The target was bacterial 6-carboxy-5,6,7,8-tetrahydropterin synthase.

Target sequence: MRRYRLRVRDSFASAHSLRGYEGNCERMHGHNWKVEVEVESCRLDDRGIAVDFRLLKDLLKEVIGKLDHRNLNDVPPFDDMNPSSENIAQFIYGEIKGKLPEGVSLSSVTVWESETASATYSEVE

Starting nanobody sequence: QLQLVESGGGLVQAGGSMRLSCAASRNIINYTMGWHRQAPGKQRELVAKIGRRKIDYADSVKGRFTISRDNTKNTVYLQMNSLKVEDTAVYYCAALDLFLKDEYWGQGTQVTVSS

Structure prediction before any mutation:
Amino acid sequence: MRRYRLRVRDSFASAHSLRGYEGNCERMHGHNWKVEVEVESCRLDDRGIAVDFRLLKDLLKEVIGKLDHRNLNDVPPFDDMNPSSENIAQFIYGEIKGKLPEGVSLSSVTVWESETASATYSEVE
Amino acid sequence: QLQLVESGGGLVQAGGSMRLSCAASRNIINYTMGWHRQAPGKQRELVAKIGRRKIDYADSVKGRFTISRDNTKNTVYLQMNSLKVEDTAVYYCAALDLFLKDEYWGQGTQVTVSS
């Protein structure tokens, strides 16, 4: 079976701190977060397109707009859960998963907290 | 799939105490865990829930019930004190993934409070 994987990227700027179990040991700091979304389809339309990149980019921009220019620790559910790179990737995955066109599945979401460190969330079947 | 198994239920006299346990099949650190109950002929209701930092109780159990979690054992507890006949119900453990919105439920454990 043929498979096509498509990727779009965007970025946002926000602050976070990672709460410890023993007092207030983590300091607030900022990142320019890079985000990559990968989707998969087995079909092309009459134009040879699996899914419109504009649709994917608009969806990603809508989701990261909830995080951009925010203190992430104030954005639910991060007001309870730590806004780690892992949890941010999972949040974005969950926001996108149900919004893709029929026949297009979400493969993964990757979040770079820096040029040298990233976290990827995906689900196994 | 996250599996949840309740234990600790049974028969207890009014005014007594009982502790329920819920063992999860994998790490629960990113879940809001909770206890719900369903009495015969009534709708299932939230009893208590516990996130990483937040704890909430139903008004009917405040001061009598305490929810806690041990993430290293993947276990959630409900300590029930000063039990009343009205607390008689099947108690269900639940897990909610706050990011993905997936819900998981246990099979339930019967708690019967006799007068």
């Amino acid at each position: 079976m043929r498979r096509y994987r498509l990727r779009v990227r965007d970025s946002f700027a926000s602050a976070h701190s990672l709460r410890g179990y023993e007092g207030n040991c983590e300091r607030m700091h900022g990142h320019n977060w890079k985000v990559e979304v990968e989707v998969e389809s087995c079909r092309l339309d009459d134009r040879g397109i699996a899914v419109d990149f504009r649709l994917l980019k608009d969806l990603l921009k809508e989701v990261i707009g909830k995080l951009d220019h925010r203190n992430l620790n104030d954005v639910p559910p991060f007001d309870d859960m730590n806004p780690s790179s892992e949890n941010i990737a999972q949040f974005i995955y969950g926001e996108i998963k149900g919004k893709l066109p029929e026949g297009v599945s979400l493969s993964s979401v990757t979040v770079w907290e820096s040029e040298t460190a990233s976290a990827t969330y995906s689900e196994v079947e | 799939q996250l599996q949840l198994v309740e234990s600790g239920g049974g028969l207890v006299q009014a005014g007594g105490s009982m502790r329920l346990s819920c063992a999860a099949s994998r790490n629960i650190i990113n879940y809001t865990m909770g206890w719900h109950r369903q009495a015969p002929g009534k709708q299932r209701e939230l009893v208590a829930k516990i996130g990483r930092r937040k704890i909430d109780y139903a008004d009917s159990v405040k001061g009598r019930f305490t929810i806690s979690r041990d993430n290293t054992k993947n276990t959630v507890y409900l300590q029930m004190n000063s039990l009343k006949v009205e607390d008689t119900a099947v108690y269900y453990c639940a897990a909610l993934d706050l990011f993905l919105k997936d819900e998981y439920w246990g099979q339930g454990t019967q708690v019967t409070v006799s007068s």

All structures and binding effects described here were predicted by computation, and none is an experimental finding.

## Variant 1: Y31H, F99L

Y31H in CDR1 and F99L in CDR3 were predicted to be tolerated, and the starting design remained the reference, meaning the best design so far. Leucine kept phenylalanine's contacts with target F78, M81, N87, Q90 and F91, missing only P77, so this largely hydrophobic patch apparently did not require an aromatic ring. Binder position 31 lost only a glancing contact with target M81.

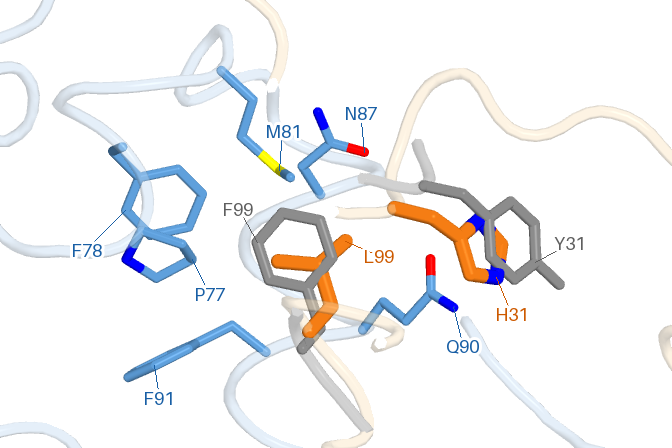
F99L and Y31H, with old side chains in gray, new ones in orange and target residues, including F78, M81 and F91, in blue. The close-ups each come from a single predicted structure, whose polar contacts are dashed; the description keeps to bonds found in a majority of the models.

## Variant 2: R52L, R53Y

With R52L and R53Y in CDR2, predicted affinity decreased sharply. Both arginines had made backbone hydrogen bonds to target D80, whereas the variant could not be placed reliably. Removing two positive charges beside the target's acidic D79 and D80 may have been responsible.

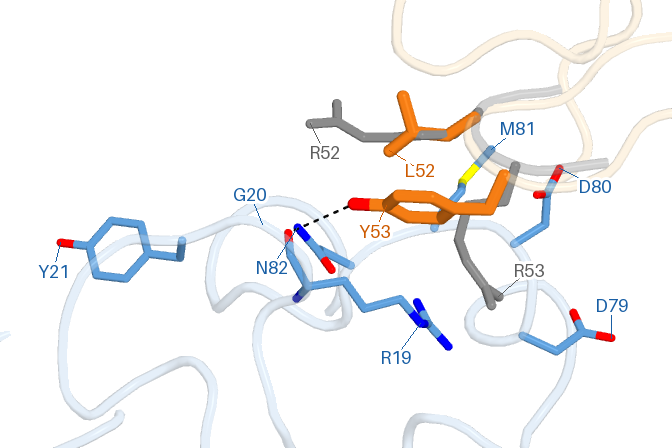
R53Y and R52L near target R19, D79 and D80.

## Variant 3: K54I, L98M, F99L

Combining K54I in CDR2 with L98M and F99L in CDR3 gave a better predicted binder, which became the reference. I54 gave up a salt bridge to target D79 but lay against D79 and D80. M98 retained contact with target P77, L99 occupied the hydrophobic patch, and binder K101 gained a salt bridge to target E95. The contacts did not single out a cause.

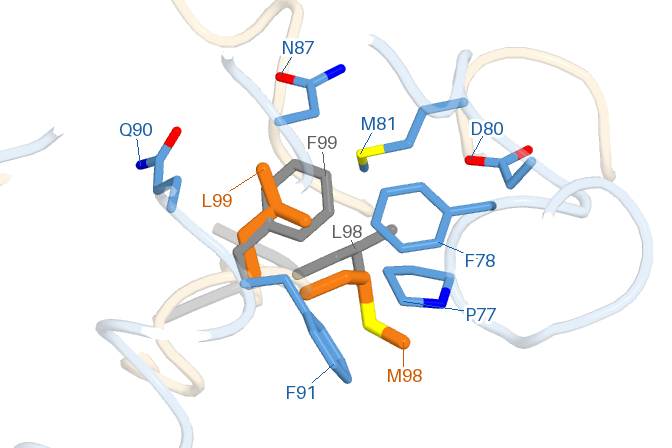
F99L and L98M with target P77, F78, M81 and F91.

## Variant 4: M98Q

M98Q left predicted affinity about the same and was not kept. Glutamine rested against target P77 as methionine had, suggesting that this contact did not demand a hydrophobic side chain.

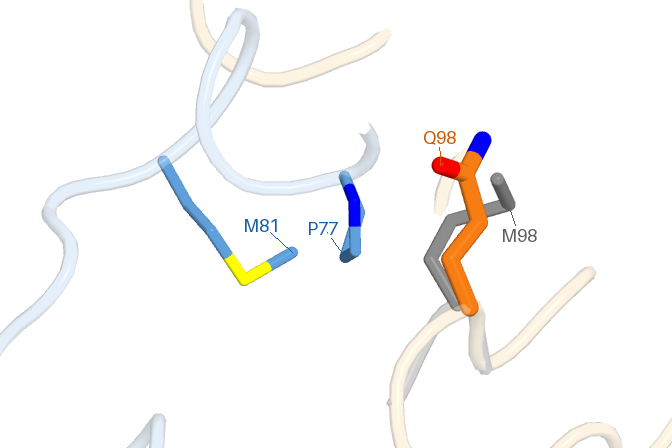
M98Q beside target P77 and M81.

## Variant 5: N30K, L99S

N30K in CDR1 together with L99S was predicted to be severely damaging. No dependable binding arrangement emerged. N30 had only grazed target M81, while L99 had been seated against target F78, M81 and F91, making the small, polar serine the likelier cause.

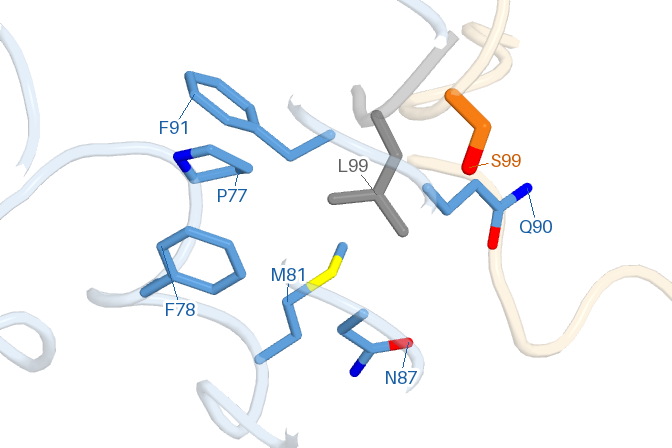
L99S near target F78, M81 and F91, with the variant overlaid on the reference's pose.

## Variant 6: R52A, I54L, L99Y

The predicted effect of R52A, I54L and L99Y was strongly negative, and the binder's position became uncertain. Phenylalanine had fitted at position 99, so tyrosine's extra hydroxyl may have suited the patch poorly. The two CDR2 changes, at residues that had hydrogen-bonded to target D80, could also have contributed.

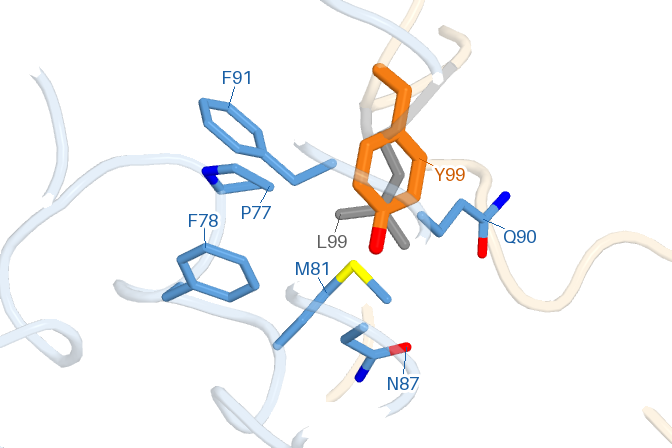
L99Y with target F78, M81 and F91.

## Variant 7: R52Q

R52Q was predicted to be advantageous and entered the reference. Glutamine preserved the backbone hydrogen bond to target D80 and added contact with target M81, as did binder N30, although the K101 salt bridge disappeared. A shorter, neutral side chain probably settled more easily beside the methionine.

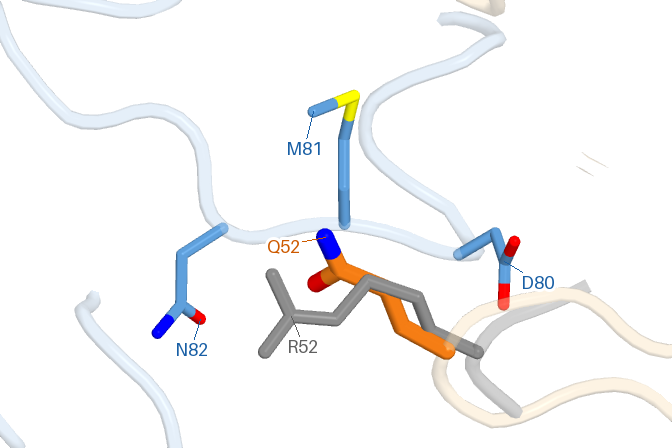
R52Q beside target D80, M81 and N82.

## Variant 8: T32R, I54K

After T32R in CDR1 and I54K in CDR2, predicted affinity increased, and both were carried forward. Threonine had scarcely reached target D80, but the longer arginine formed a salt bridge with it. The restored lysine recovered its salt bridge to target D79 while keeping isoleucine's contacts. Matching both acids with positive charges plausibly explained the gain, though neither change was tested alone.

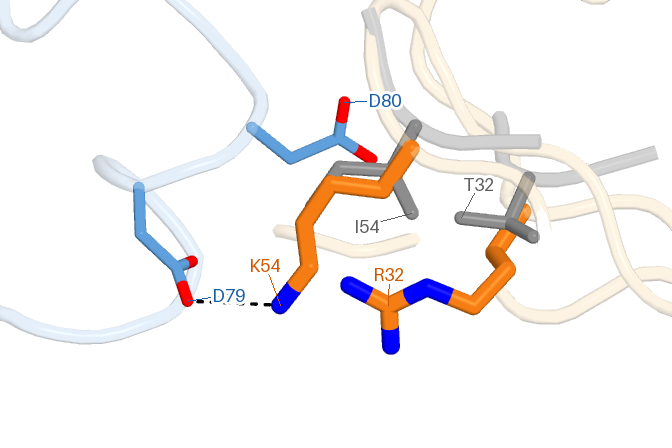
I54K and T32R with target D79 and D80.

## Variant 9: Q52H, L99W

Q52H with L99W made a far poorer predicted binder. Both residues kept their predecessors' contacts, with histidine also lying against target D80 and tryptophan reaching target P77. However, binder N30, M98 and L100 lost contact with target M81, P77 and Q90, respectively. The bulky tryptophan may have pushed its neighbours away.

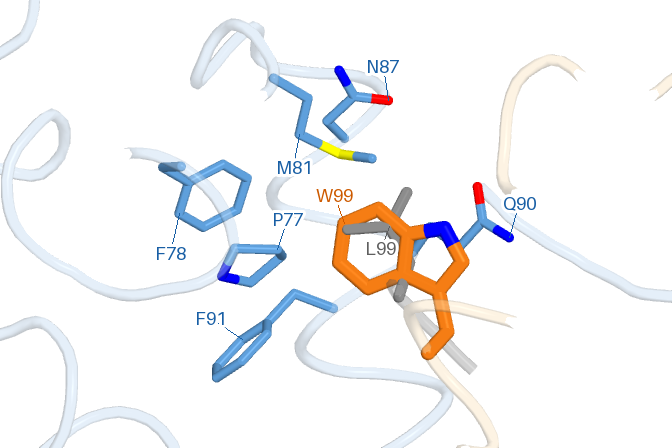
L99W with target P77, F78, M81 and F91.

## Variant 10: N30F, R32Q, R53Y

N30F, R32Q and R53Y were together predicted to be highly damaging. F30 lost contact with target M81, and neutral Q32 could not form the salt bridge to target D80. Y53 removed a close approach of like charges with target R19 and gained contact with M81, but any benefit was apparently outweighed.

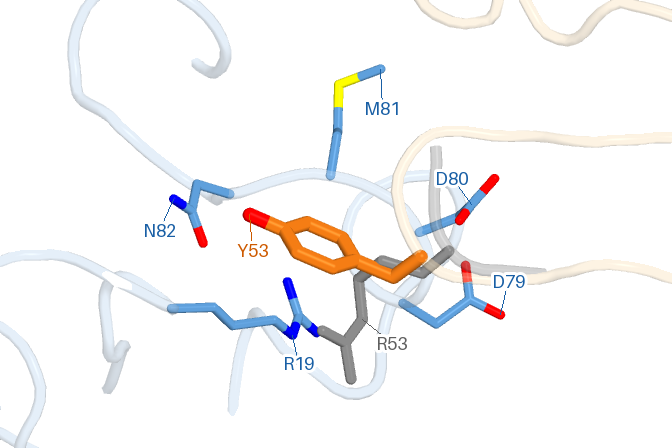
R53Y near target R19, D80 and M81.

## Variant 11: N30D, G51V, L99D

With N30D, G51V and L99D, predicted affinity decreased steeply, and no convincing complex was modelled. Burying a charged aspartate where leucine had met target F78 and F91 would probably be costly. The other changes added a negative charge near target M81 and bulk near D80, so the blame could not be divided.

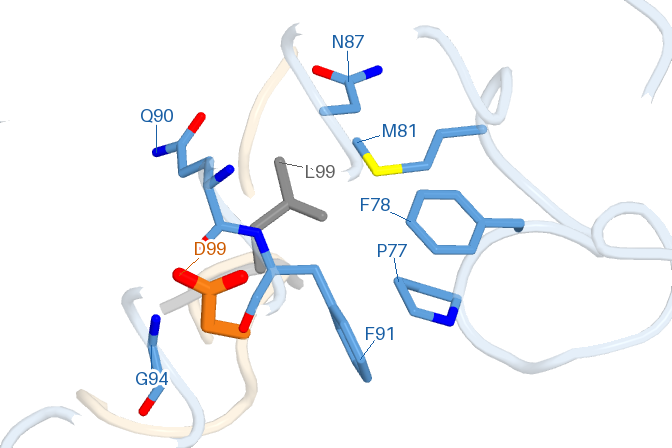
L99D near target F78, M81 and F91, with the variant superimposed on the reference's pose.

## Variant 12: M98K, L99W, L100I

The adjacent CDR3 changes M98K, L99W and L100I had a strongly negative predicted effect. The old residues had covered the hydrophobic patch and reached target Y121, while the variant had no reliable placement. Tryptophan was again a suspect, alongside the new charge at 98 and altered branching at 100.

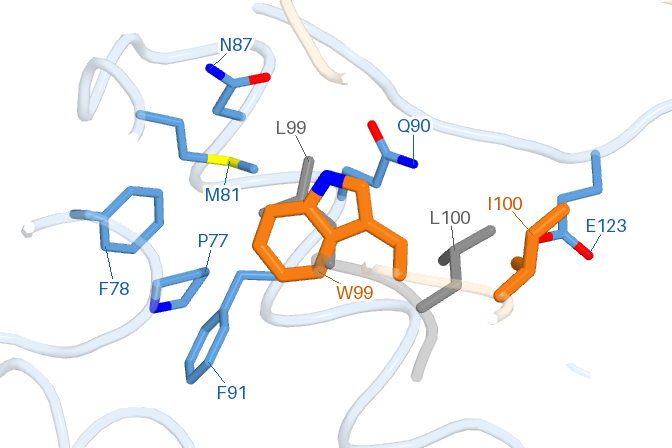
L99W and L100I with target F78, Q90, F91 and E123.

## Variant 13: L100R

L100R alone produced a poorer predicted binder. Leucine had lain against target Q90 and Y121. Arginine kept Q90, reached Y93 and formed a salt bridge with E123, but it left Y121 and approached the target's positive K97. Lost packing and charge repulsion seemingly cost more than the salt bridge returned.

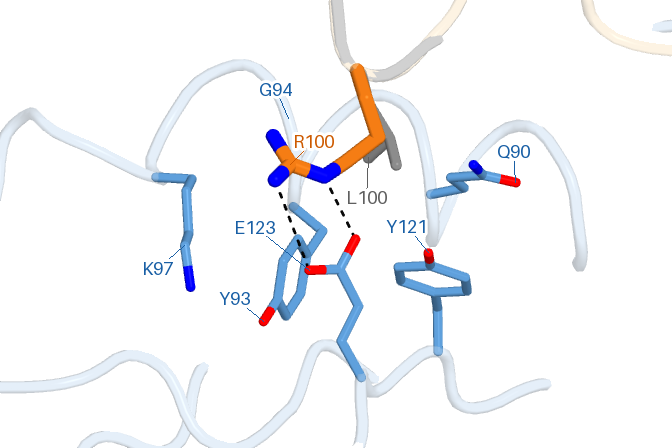
L100R among target Q90, Y93, K97, Y121 and E123.

## Variant 14: R32E, Q52G, M98L

R32E, Q52G and M98L were predicted to be damaging as a set. Charge reversal at 32 removed the salt bridge to target D80, glycine had no side chain to meet target M81, and L98 lost methionine's contacts with target P77 and D80. Any of these losses could have mattered.

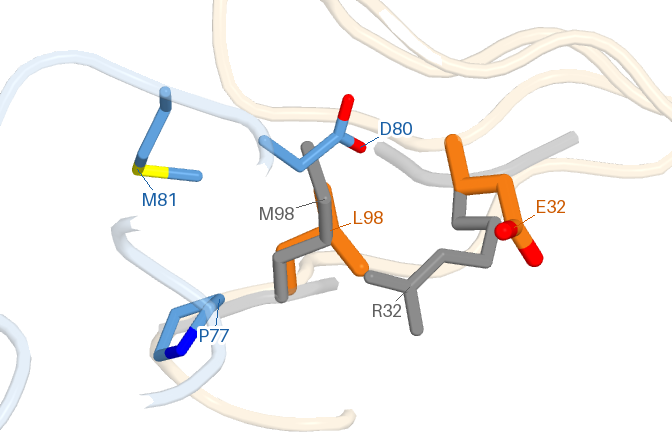
M98L and R32E with target P77, D80 and M81.

## Variant 15: Q52G, I55T, M98L

For Q52G, I55T and M98L, the predicted effect was negative. G52 gained a backbone hydrogen bond with target D80 but lost M81, while D80 lost its contact with binder position 98 and its salt bridge to R32. Position 55 made no lasting target contact either way, which pointed toward the two changes shared with the previous variant.

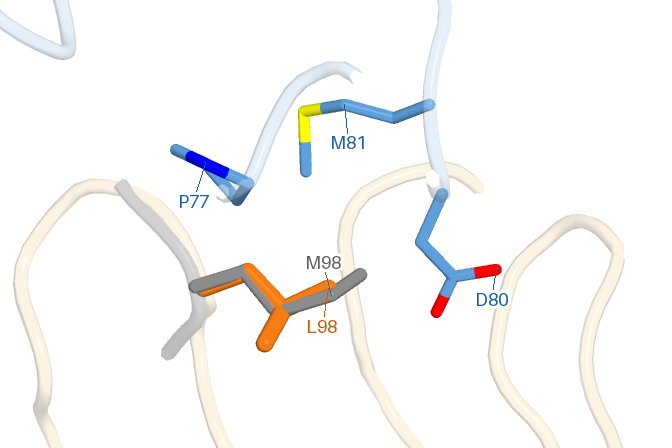
M98L beside target P77, D80 and M81.

## Variant 16: L99F

L99F was predicted to be tolerated, with no clear gain, so the reference kept leucine. Phenylalanine added contact with target P77, and binder N30 traded target M81 for hydrogen bonds to N87 and Q90. Target D80 lost its salt bridge to binder R32 and its contact with M98, perhaps cancelling those gains.

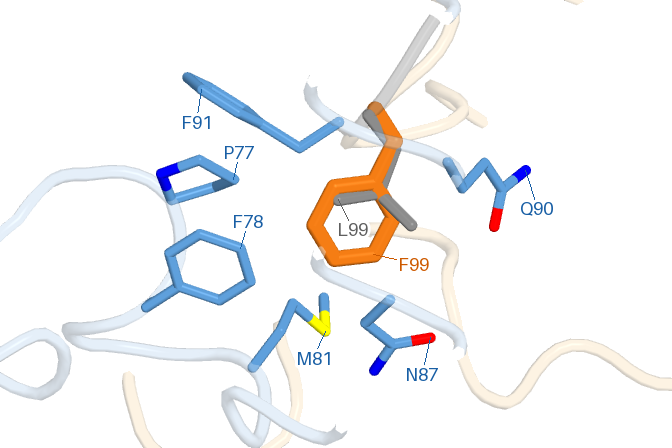
L99F with target P77, F78, M81 and F91.

## Variant 17: Y31F, Q52W, M98L

Y31F, Q52W and M98L together decreased predicted affinity. Position 31 stayed off the interface, W52 leaned on target D80 instead of M81, and binder residues 53 and 98 no longer packed against D80. This rearrangement may have loosened the fit.

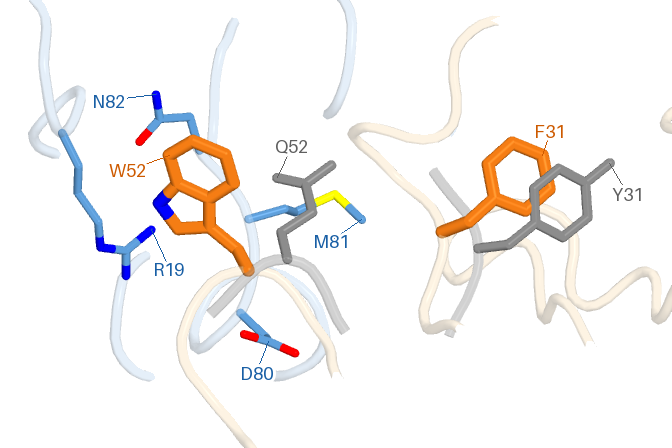
Q52W and Y31F with target R19, D80, M81 and N82.

## The best design

Variant 8 was the best overall and a far better predicted binder than the start, although its modelled interface was only moderately certain. It carried T32R, R52Q, L98M and F99L, with position 54 back at lysine.

Final sequence: QLQLVESGGGLVQAGGSMRLSCAASRNIINYRMGWHRQAPGKQRELVAKIGQRKIDYADSVKGRFTISRDNTKNTVYLQMNSLKVEDTAVYYCAALDMLLKDEYWGQGTQVTVSS

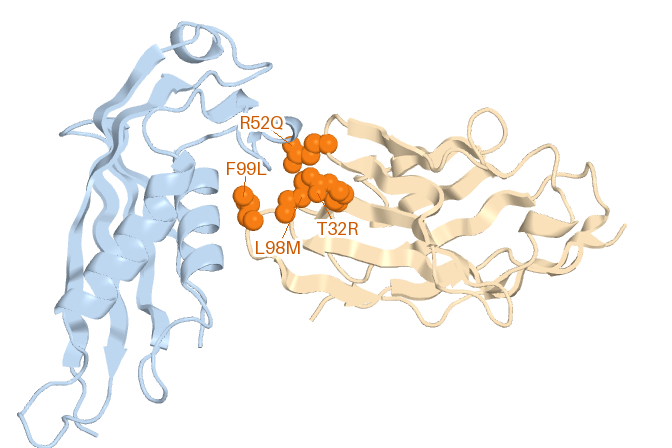
The whole final complex, with the target in pale blue, the binder in pale orange and side chains that differ from the start as orange spheres.

## What the predictions favored

The predictions favored leucine or phenylalanine at binder position 99, against target F78, M81 and F91. Every variant with serine, aspartate, tyrosine or tryptophan there fared far worse, though each carried other changes. Leucine was preferred to arginine at 100, beside target Q90 and Y121. Position 98 accepted methionine or glutamine against target P77, while returns to leucine appeared only in poorer combinations.

At the target's acidic D79 and D80, the favored binder offered positive R32 and K54, supported by backbone hydrogen bonds from residues 52 to 54. Glutamine suited position 52 better than arginine and reached target M81, whereas combinations placing glycine or an aromatic ring there, or tyrosine at 53, fared worse. Overall, the predictions favored positive charge facing the acidic pair and moderately sized hydrophobic side chains in CDR3, and disfavored adding charge at positions 98 to 100.